The starting design is a 63-residue minibinder that lays two helices against an AMP-binding enzyme from Actinomycetes.

Target sequence: MQAADGCFRILGRIDDVINVSGHRLGTKELESAAWTVDEAAEAAAVPVMDELRGRAVEMYVALKPGQTASPEIEGKVAGAIDREIGKIARPAGVWIVPGMPKTRSGKIMRRVIAGISHFTDVGDVTPLANPEIVDDIRHHVQSEKLARGAPPRELSPEEAKEIQVFRRG

Starting binder sequence: SSREIKEEIRRMFREYVSLMYEAAAAGDPELFDRINADFLEFQKEAFRIKREIRRERRRRARQ

Here is the predicted structure of the unmutated complex.
């Protein structure tokens, strides 16, 4: 009985591993690689279901003050991940954002970013210290994804479970 | 049939994405937000329907 659902109850709060083509990639490892880029202040790794690759990673990066978003910075982040971890970890996209959705303790709420990434409901935002950032991130990311030809795809219930976008139902 | 229902969900999903693309391209964030709200509601219902189809299939497989 413990084995039937104990793993999911514990793992339902873990957002620190992403499965890519059978490889388990640590979110902290991916984010640390992104931090080697001088312009980056914060980074968040998010699981996605990519049309071409299947399971993949997207990186979300907030820049240091005075830095301007650019394709060069996006390339530096992807390059850092490729260099530090390898080609299997190469993100499906790098998205520069105005800030990160955070709890009062400063923990990045990756589930909110994942909902934005997939154009799905982000769920309850009351745990956020900065809930107003959600609309800023959503408008920026979703407009850019549409403009770059990276629209959302419909997820099956199985796929949503695998990337934990619709975990509660 | 469940195949026909899933095909209609897929068609509506693409239509919403097309409408959001057009709103973003027009630089109309208020329209984008209205379409997005409808898209989120559609996705909740579509996911509920897909879960019901899966539950019914599992129930029949047990018999």
């Amino acid at each position: 009985m413990q084995a039937a659902d104990g793993c999911f109850r514990i793992l339902g709060r873990i957002d620190d591993v992403i499965n890519v083509s059978g490889h388990r990639l640590g979110t902290k490892e991916l984010e640390s690689a992104a931090w080697t880029v001088d312009e980056a202040a914060e980074a968040a790794a998010v699981p996605v279901m990519d049309e071409l690759r299947g399971r993949a990673v997207e990186m979300y990066v907030a820049l240091k003050p005075g830095q301007t978003a650019s394709p060069e910075i996006e390339g530096k982040v992807a390059g850092a991940i490729d260099r530090e971890i390898g080609k299997i970890a190469r993100p499906a996209g790098v998205w520069i954002v105005p800030g990160m959705p955070k709890t009062r303790s400063g923990k990045i709420m990756r589930r909110v970013i994942a909902g934005i990434s997939h154009f799905t409901d982000v769920g309850d935002v009351t745990p956020l210290a900065n809930p107003e950032i959600v609309d800023d991130i959503r408008h920026h990311v979703q407009s850019e994804k549409l403009a770059r030809g990276a629209p959302p795809r419909e997820l099956s219930p199985e796929e949503a479970k695998e990337i934990q976008v619709f975990r509660r139902g | 049939s469940s195949r026909e229902i899933k095909e209609e969900i897929r068609r509506m999903f693409r239509e919403y994405v097309s409408l959001m693309y057009e709103a973003a391209a027009a630089g109309d964030p208020e329209l984008f937000d209205r379409i997005n709200a409808d898209f989120l509601e559609f996705q909740k219902e579509a996911f509920r329907i897909k879960r019901e189809i899966r539950r019914e299939r599992r129930r029949r497989a047990r018999q």

Residues numbered up to 63 below belong to the binder, and those above 100 to the target. On the first helix, Phe13 and Val17 meet the target loop spanning Pro152 to Glu154, while Met20, Tyr21 and Ala24 rest on Phe119, Leu146 and Ser143, respectively. The second helix runs from the target's His139, past the loop spanning Phe119 to Asp121, to Pro157 and Glu158. All structures and outcomes here come from computation, with nothing measured in an assay. Each variant is built on and compared with the best design so far, called the working design.

With arginine in place of Phe47, the design ranks far lower. The phenylalanine, on the second helix, lies against the target's Pro157 and Phe166, whereas arginine finds no lasting partner. The binder shifts, and Lys44, Lys50 and Arg54 each lose a contact. A charged side chain seems poorly suited to this nonpolar patch.

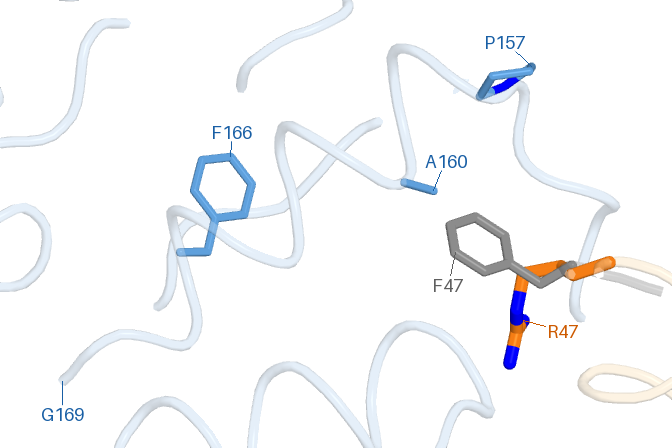
Arginine in place of Phe47 near target Pro157 and Phe166, with the old side chain gray, the new one orange and target residues blue. In every panel, a dashed line is a polar contact in that particular model; the text counts only contacts that most of the models share.

Aspartate in place of Phe32, together with valine in place of Phe47, makes the modelled interaction much weaker. In the working design, Phe32 covers Gln142 and Leu146, and Phe47 covers Pro157 and Phe166. The variant cannot be placed reliably on the target. A charge beside Leu146 may be costly, but the two edits are not separated here.

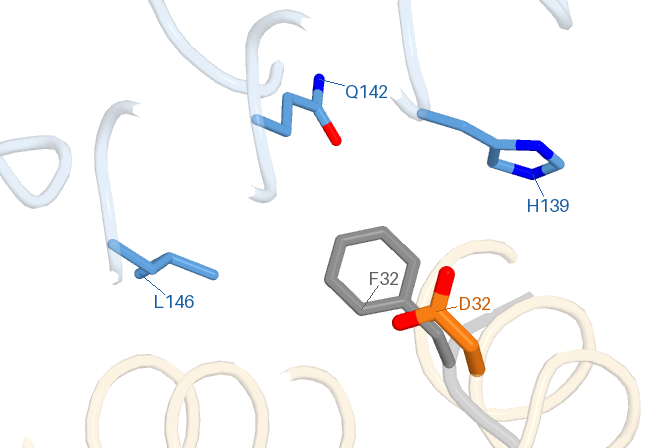
Aspartate in place of Phe32, overlaid on the working design's pose near target His139, Gln142 and Leu146.

A variant with asparagine in place of Ile9 is predicted to bind far worse. Ile9, on the first helix, only grazes Glu154, so its contacts do not explain why the variant has no dependable pose. Asparagine is polar and a poor helix former, and might disturb the binder's own fold.

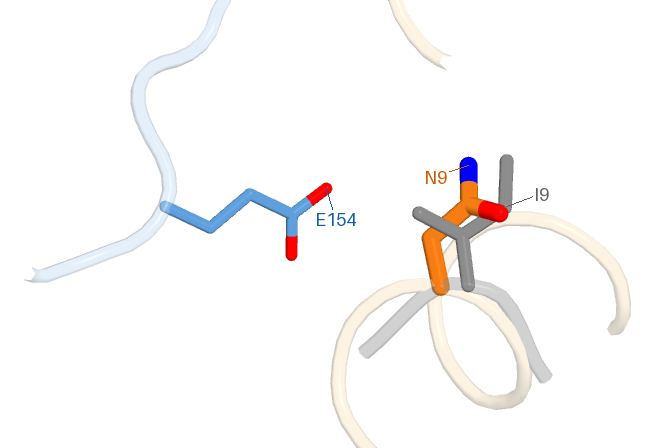
Asparagine in place of Ile9, overlaid on the working design's pose near target Glu154.

Valine in place of Lys50 also ranks far lower. From the second helix, the lysine forms a salt bridge with Glu154 and a hydrogen bond to the backbone of Leu155. A short, nonpolar side chain can supply neither, which probably explains why the binder's placement becomes uncertain.

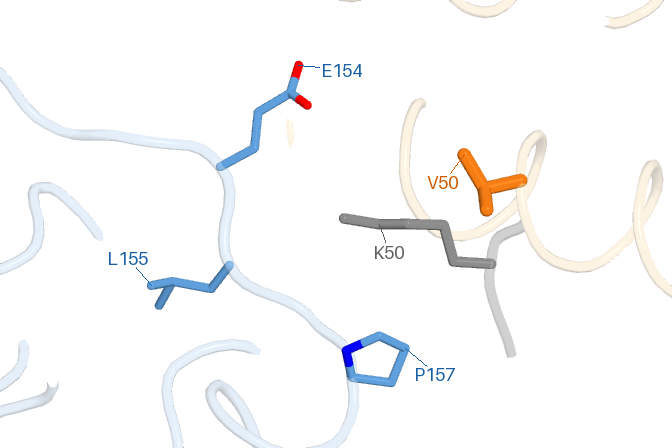
Valine in place of Lys50, with target Glu154, Leu155 and Pro157.

The modelled interaction gets weaker with tyrosine in place of Phe13 and proline in place of Tyr21. Tyr13 stays against Arg153 and Glu154 and adds a hydrogen bond to the Arg153 backbone, but gives up Pro152. Pro21 still touches Leu146, while Val17 gains Pro151 and Met20 gains Leu146. The lost Pro152 contact, or strain from proline in the first helix, may outweigh these additions.

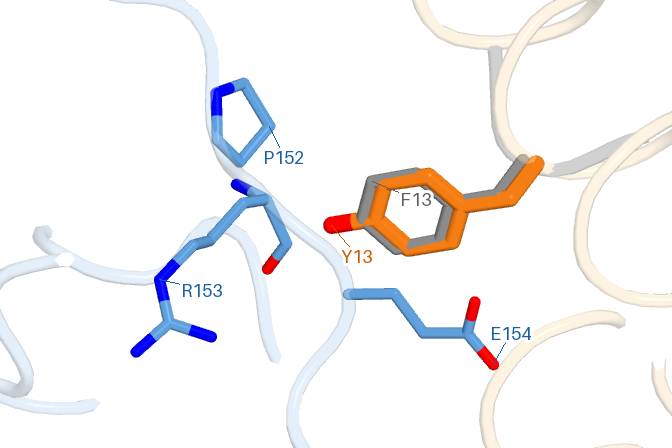
Tyrosine in place of Phe13, with target Pro152, Arg153 and Glu154.

Combining asparagine in place of Phe13, glutamate in place of Phe39, leucine in place of Phe47 and tyrosine in place of Arg54 gives far worse predicted binding. The edits remove the rings that meet the Pro152 loop, Phe119 and the Pro157 patch, along with the charge that pairs with Glu158. No trustworthy pose emerges, and the loss cannot be assigned to any one edit.

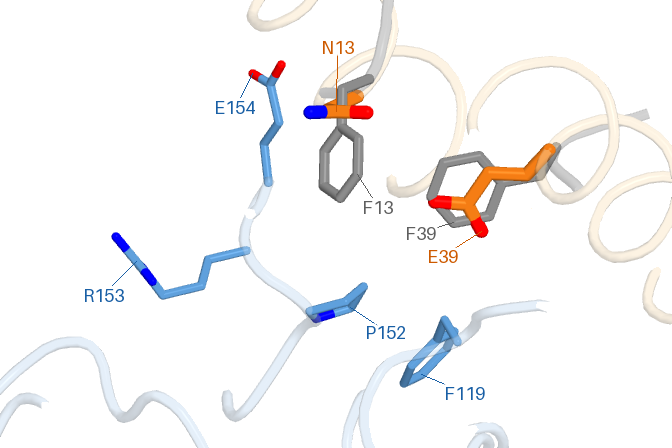
Asparagine in place of Phe13 and glutamate in place of Phe39, overlaid on the working design's pose near target Phe119 and Pro152 to Glu154.

With valine in place of Phe47 and leucine in place of Arg51, the design ranks higher. Val47 keeps Pro157 but no longer reaches Phe166. One helical turn along, Leu51 also settles on Pro157, whereas the arginine only brushed Gly169. Phe39 gains Pro152, and Leu40 gains Asp121. Two aliphatic side chains may suit the proline ring, although neither edit is tested alone. Valine is evidently acceptable in this setting, which casts suspicion on Asp32 in the earlier pair. Both edits enter the working design.

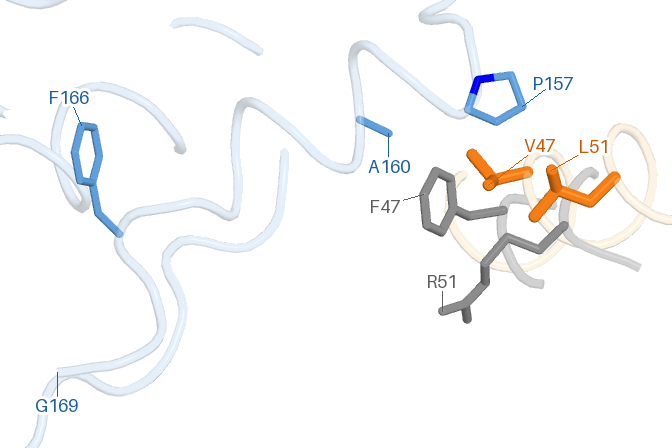
Valine in place of Phe47 and leucine in place of Arg51, with target Pro157, Ala160, Phe166 and Gly169.

Glutamine in place of Arg10 leaves the ranking about level. Either side chain makes only glancing contact with Glu154 from the first helix, so there appears to be little to lose in this pose. A hydrogen bond from Asn36 to Gln142 disappears without evident cost. The working design keeps Arg10.

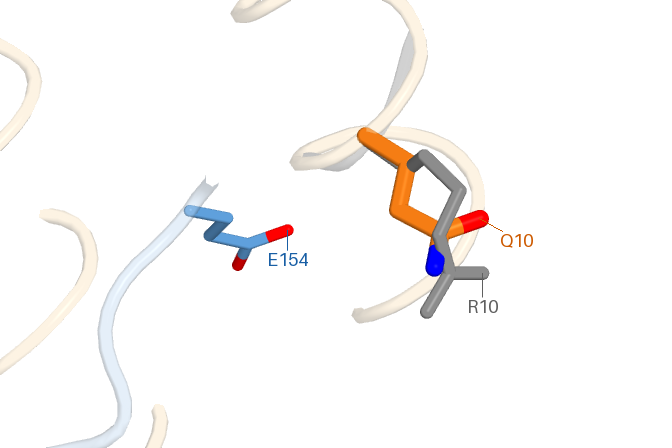
Glutamine in place of Arg10, with target Glu154.

Proline in place of Lys44 greatly weakens the modelled interaction. The lysine lies against Asp121 and forms a salt bridge with it, while the variant has no well-defined position on the target. Proline removes both the charge and a backbone hydrogen bond donor in the middle of the second helix, and either loss could contribute.

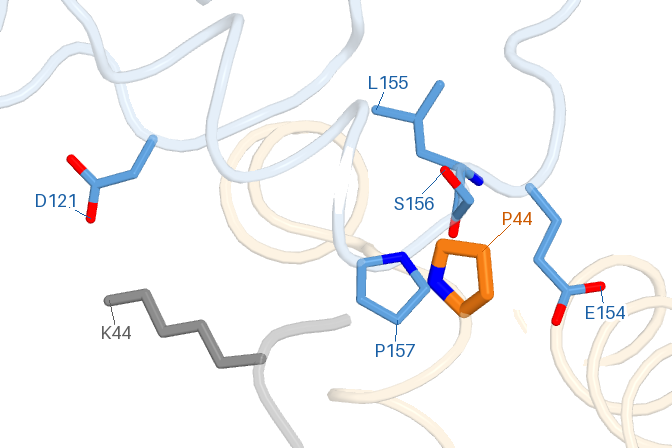
Proline in place of Lys44, overlaid on the working design's pose with target Asp121 and Glu154 to Pro157.

With alanine in place of Tyr21, the design is predicted to bind better. Alanine touches Leu146 as the tyrosine did, so the contacts offer no clear explanation. A methyl group may be enough beside this leucine, and alanine favors a helix, unlike the proline tried here earlier. Ala21 is carried forward.

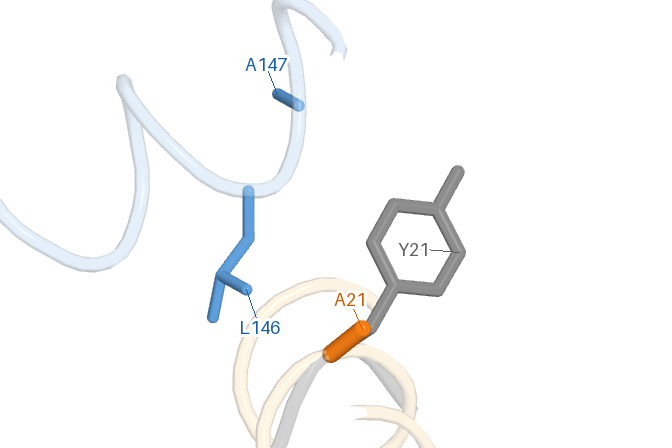
Alanine in place of Tyr21, with target Leu146 and Ala147.

A variant carrying isoleucine in place of Arg10, arginine in place of Phe13, tryptophan in place of Asn36 and phenylalanine in place of Lys50 ranks far lower. Its pose is too uncertain to read. Arg10 and Asn36 have only marginal contacts in the working design, whereas Phe13 and Lys50 together engage Pro152 to Leu155 and Pro157. Losing that pair is a plausible cause, though the bulk of tryptophan could also matter.

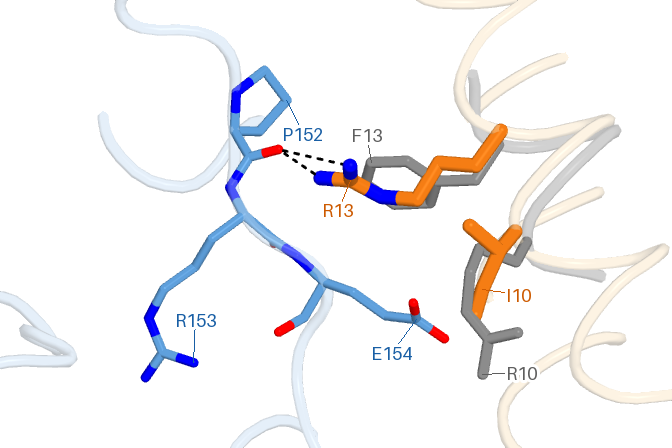
Arginine in place of Phe13 and isoleucine in place of Arg10, with target Pro152, Arg153 and Glu154.

On its own, arginine in place of Phe13 makes the modelled interaction weaker. Arginine forms hydrogen bonds to the backbone of Pro152 and Arg153, but of the ring's packing partners it keeps only Glu154. Lys44 also loses its packing against Asp121. The loop seems to prefer a broad nonpolar face to added hydrogen bonds. The drop is smaller than in the preceding variant, implying that the other edits there added to the damage.

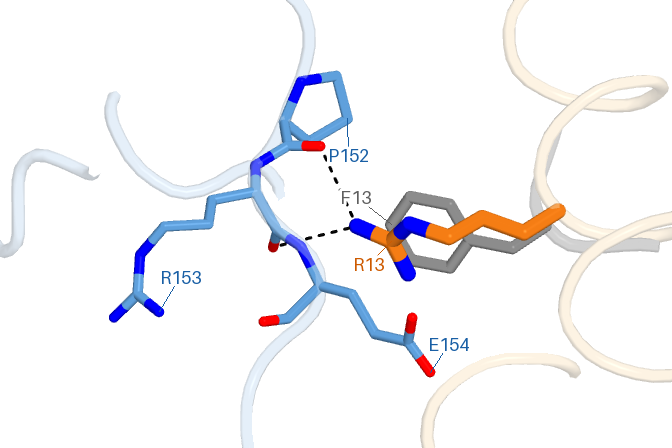
Arginine in place of Phe13, with target Pro152, Arg153 and Glu154.

Predicted binding is far worse with alanine in place of Phe13 and valine in place of Arg54. Alanine is too small to span Pro152 to Glu154 as the ring does, and valine cannot form the salt bridge with Glu158. The binder finds no convincing placement, perhaps because both holds go at once.

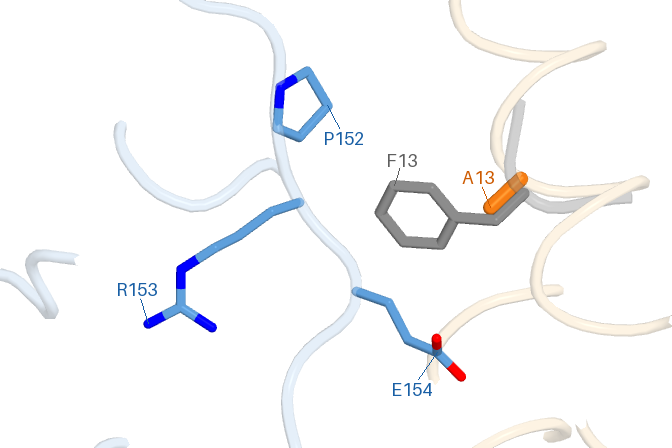
Alanine in place of Phe13, with target Pro152, Arg153 and Glu154.

Threonine in place of Ala24, with glutamine in place of Pro29, leaves the modelled interaction essentially unchanged. Thr24 keeps the contact with Ser143. Near the start of the second helix, Gln29 rests on His139, which the proline scarcely reached, and Asp33 is no longer close to the like-charged Asp135. These apparently helpful changes bring no clear gain, and neither edit is kept.

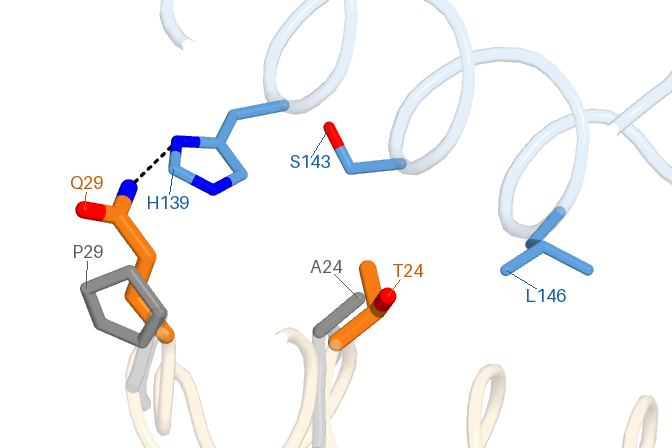
Threonine in place of Ala24 and glutamine in place of Pro29, with target His139, Ser143 and Leu146.

With serine in place of Asp33, the design ranks about the same. The aspartate lies against His139 and forms a hydrogen bond with it, but also sits near the negative Asp135. Serine makes no consistent target contact, and Pro29 now meets His139. Lost attraction and relieved repulsion may roughly cancel. Asp33 stays.

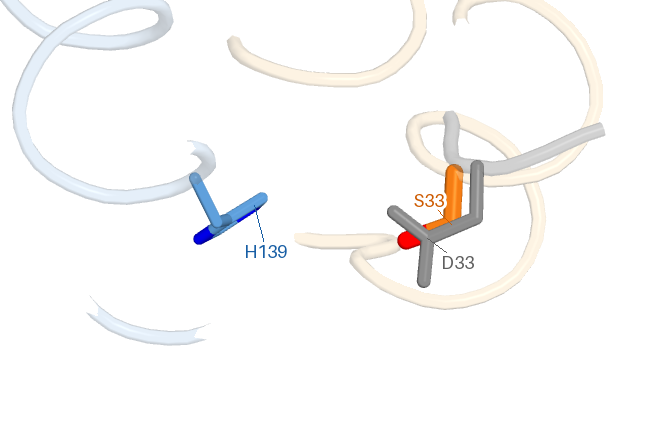
Serine in place of Asp33, with target His139.

The modelled interaction gets much weaker with tyrosine in place of both Ile9 and Phe13, methionine in place of Lys50 and lysine in place of Arg54. Tyr9 reaches Ser156 and Pro157 and forms a hydrogen bond to the Leu155 backbone, and Arg10 comes against Glu154. However, Tyr13 keeps only Glu154, Met50 keeps Pro157 without the lysine's polar bonds, and Lys54 hardly reaches Glu158. Val17 and Phe39 also leave Pro152, and Leu51 leaves Pro157. The new contacts apparently cannot offset so widespread a loosening.

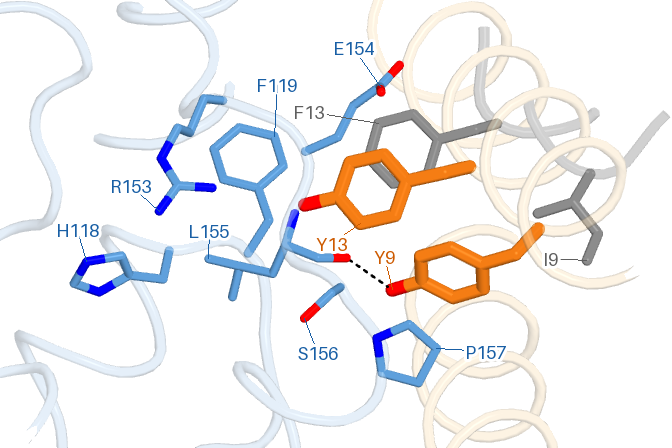
Tyrosine in place of Phe13 and Ile9, with target His118, Phe119 and Arg153 to Pro157.

A variant carrying tryptophan in place of Pro29, serine in place of Asn36, isoleucine in place of Leu40 and glutamate in place of Leu51 ranks higher. Trp29 spreads over His139 and Ser143, and Ser36 forms a hydrogen bond with Arg138, both from positions that previously made little contact. Ile40 keeps Thr120 and Asp121, while Glu51 largely withdraws from Pro157. Salt bridges appear between Arg10 and Glu154 and between Asp33 and Arg138, and Val47 gains Ala160, although Phe32 leaves Gln142 and Leu146. Closer engagement around Arg138 and His139 may account for the gain, but no edit is isolated. All four join the working design.

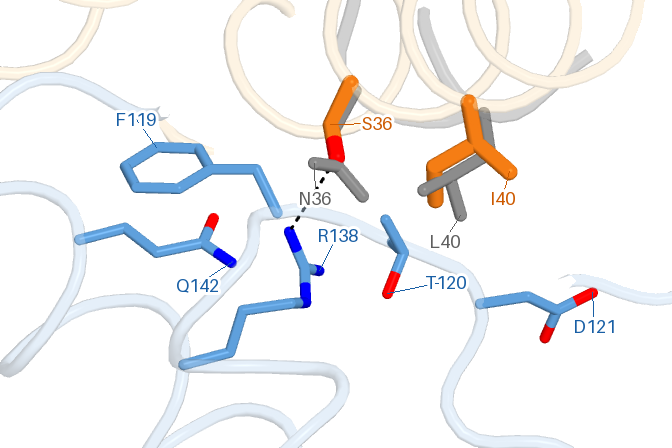
Isoleucine in place of Leu40 and serine in place of Asn36, with target Phe119 to Asp121, Arg138 and Gln142.

With tryptophan in place of Met20 and alanine in place of Lys44, the design is predicted to bind worse. Trp20 keeps Phe119 and adds Leu146 and Pro152, while Val17 gains Pro151 and Gln43 gains Leu155. Against this, Ala21 loses Leu146, and Gln43 loses its hydrogen bond to the Phe119 backbone. Ala44 retains neither the lysine's salt bridge with Asp121 nor its packing against Asp121 and Phe166. Crowding by tryptophan, the missing lysine or both could be responsible, and the edits are dropped.

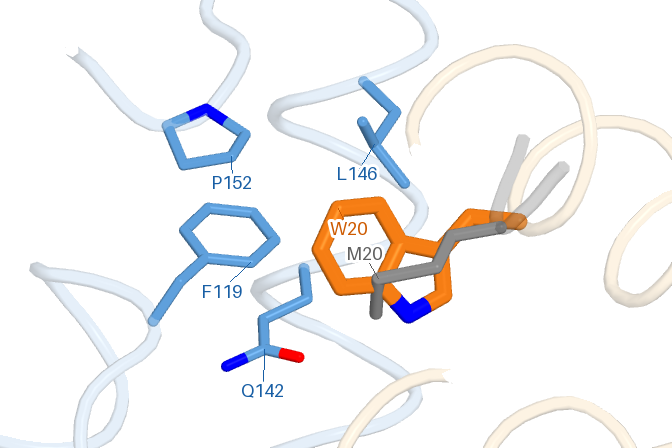
Tryptophan in place of Met20, with target Phe119, Gln142, Leu146 and Pro152.

The best design overall differs from the start by carrying Ala21, Trp29, Ser36, Ile40, Val47 and Glu51. It ranks far higher than the starting design, and its interface is predicted with confidence.

Final binder sequence: SSREIKEEIRRMFREYVSLMAEAAAAGDWELFDRISADFIEFQKEAVRIKEEIRRERRRRARQ

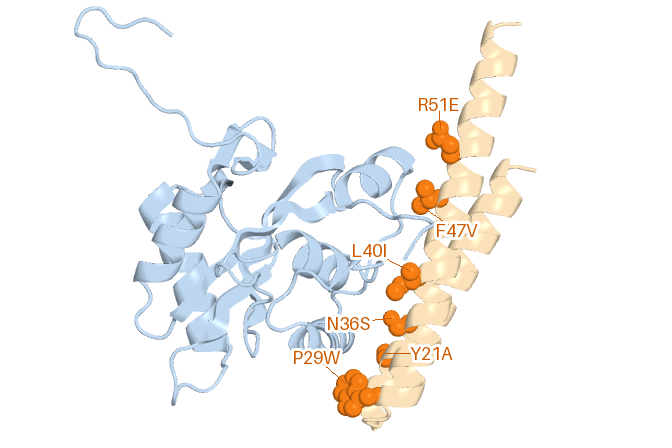
The whole final complex, with the target pale blue, the binder pale orange and side chains that differ from the start as orange spheres.

The predictions favor a binder that holds the target's Pro152 to Glu158 stretch with nonpolar surfaces and positive charges. The clearest evidence is for phenylalanine at binder position 13, lying across Pro152 to Glu154, and lysine at 50, pairing with Glu154 and the Leu155 backbone. Lys44 opposite Asp121 and Arg54 opposite Glu158 also appear worth keeping, although the evidence comes from combined edits or a proline. Met20 and Phe39 supply nonpolar cover for the target's Phe119, with Gln43 bonding to its backbone. Position 47 is best kept nonpolar against Pro157, and Ile9 is best retained despite its slight contact.

Along the target helix from Arg138 to Leu146, the predictions favor a small alanine at binder position 21. They also favor a large aromatic at 29 and a small hydrogen-bonding residue at 36, as part of a set with Ile40 and Glu51. They disfavor arginine at 13 or 47, a nonpolar replacement for Lys50, and the variants with proline at helical position 21 or 44. Extra contacts alone are a poor guide, since several variants that add them while giving up established packing or salt bridges rank lower.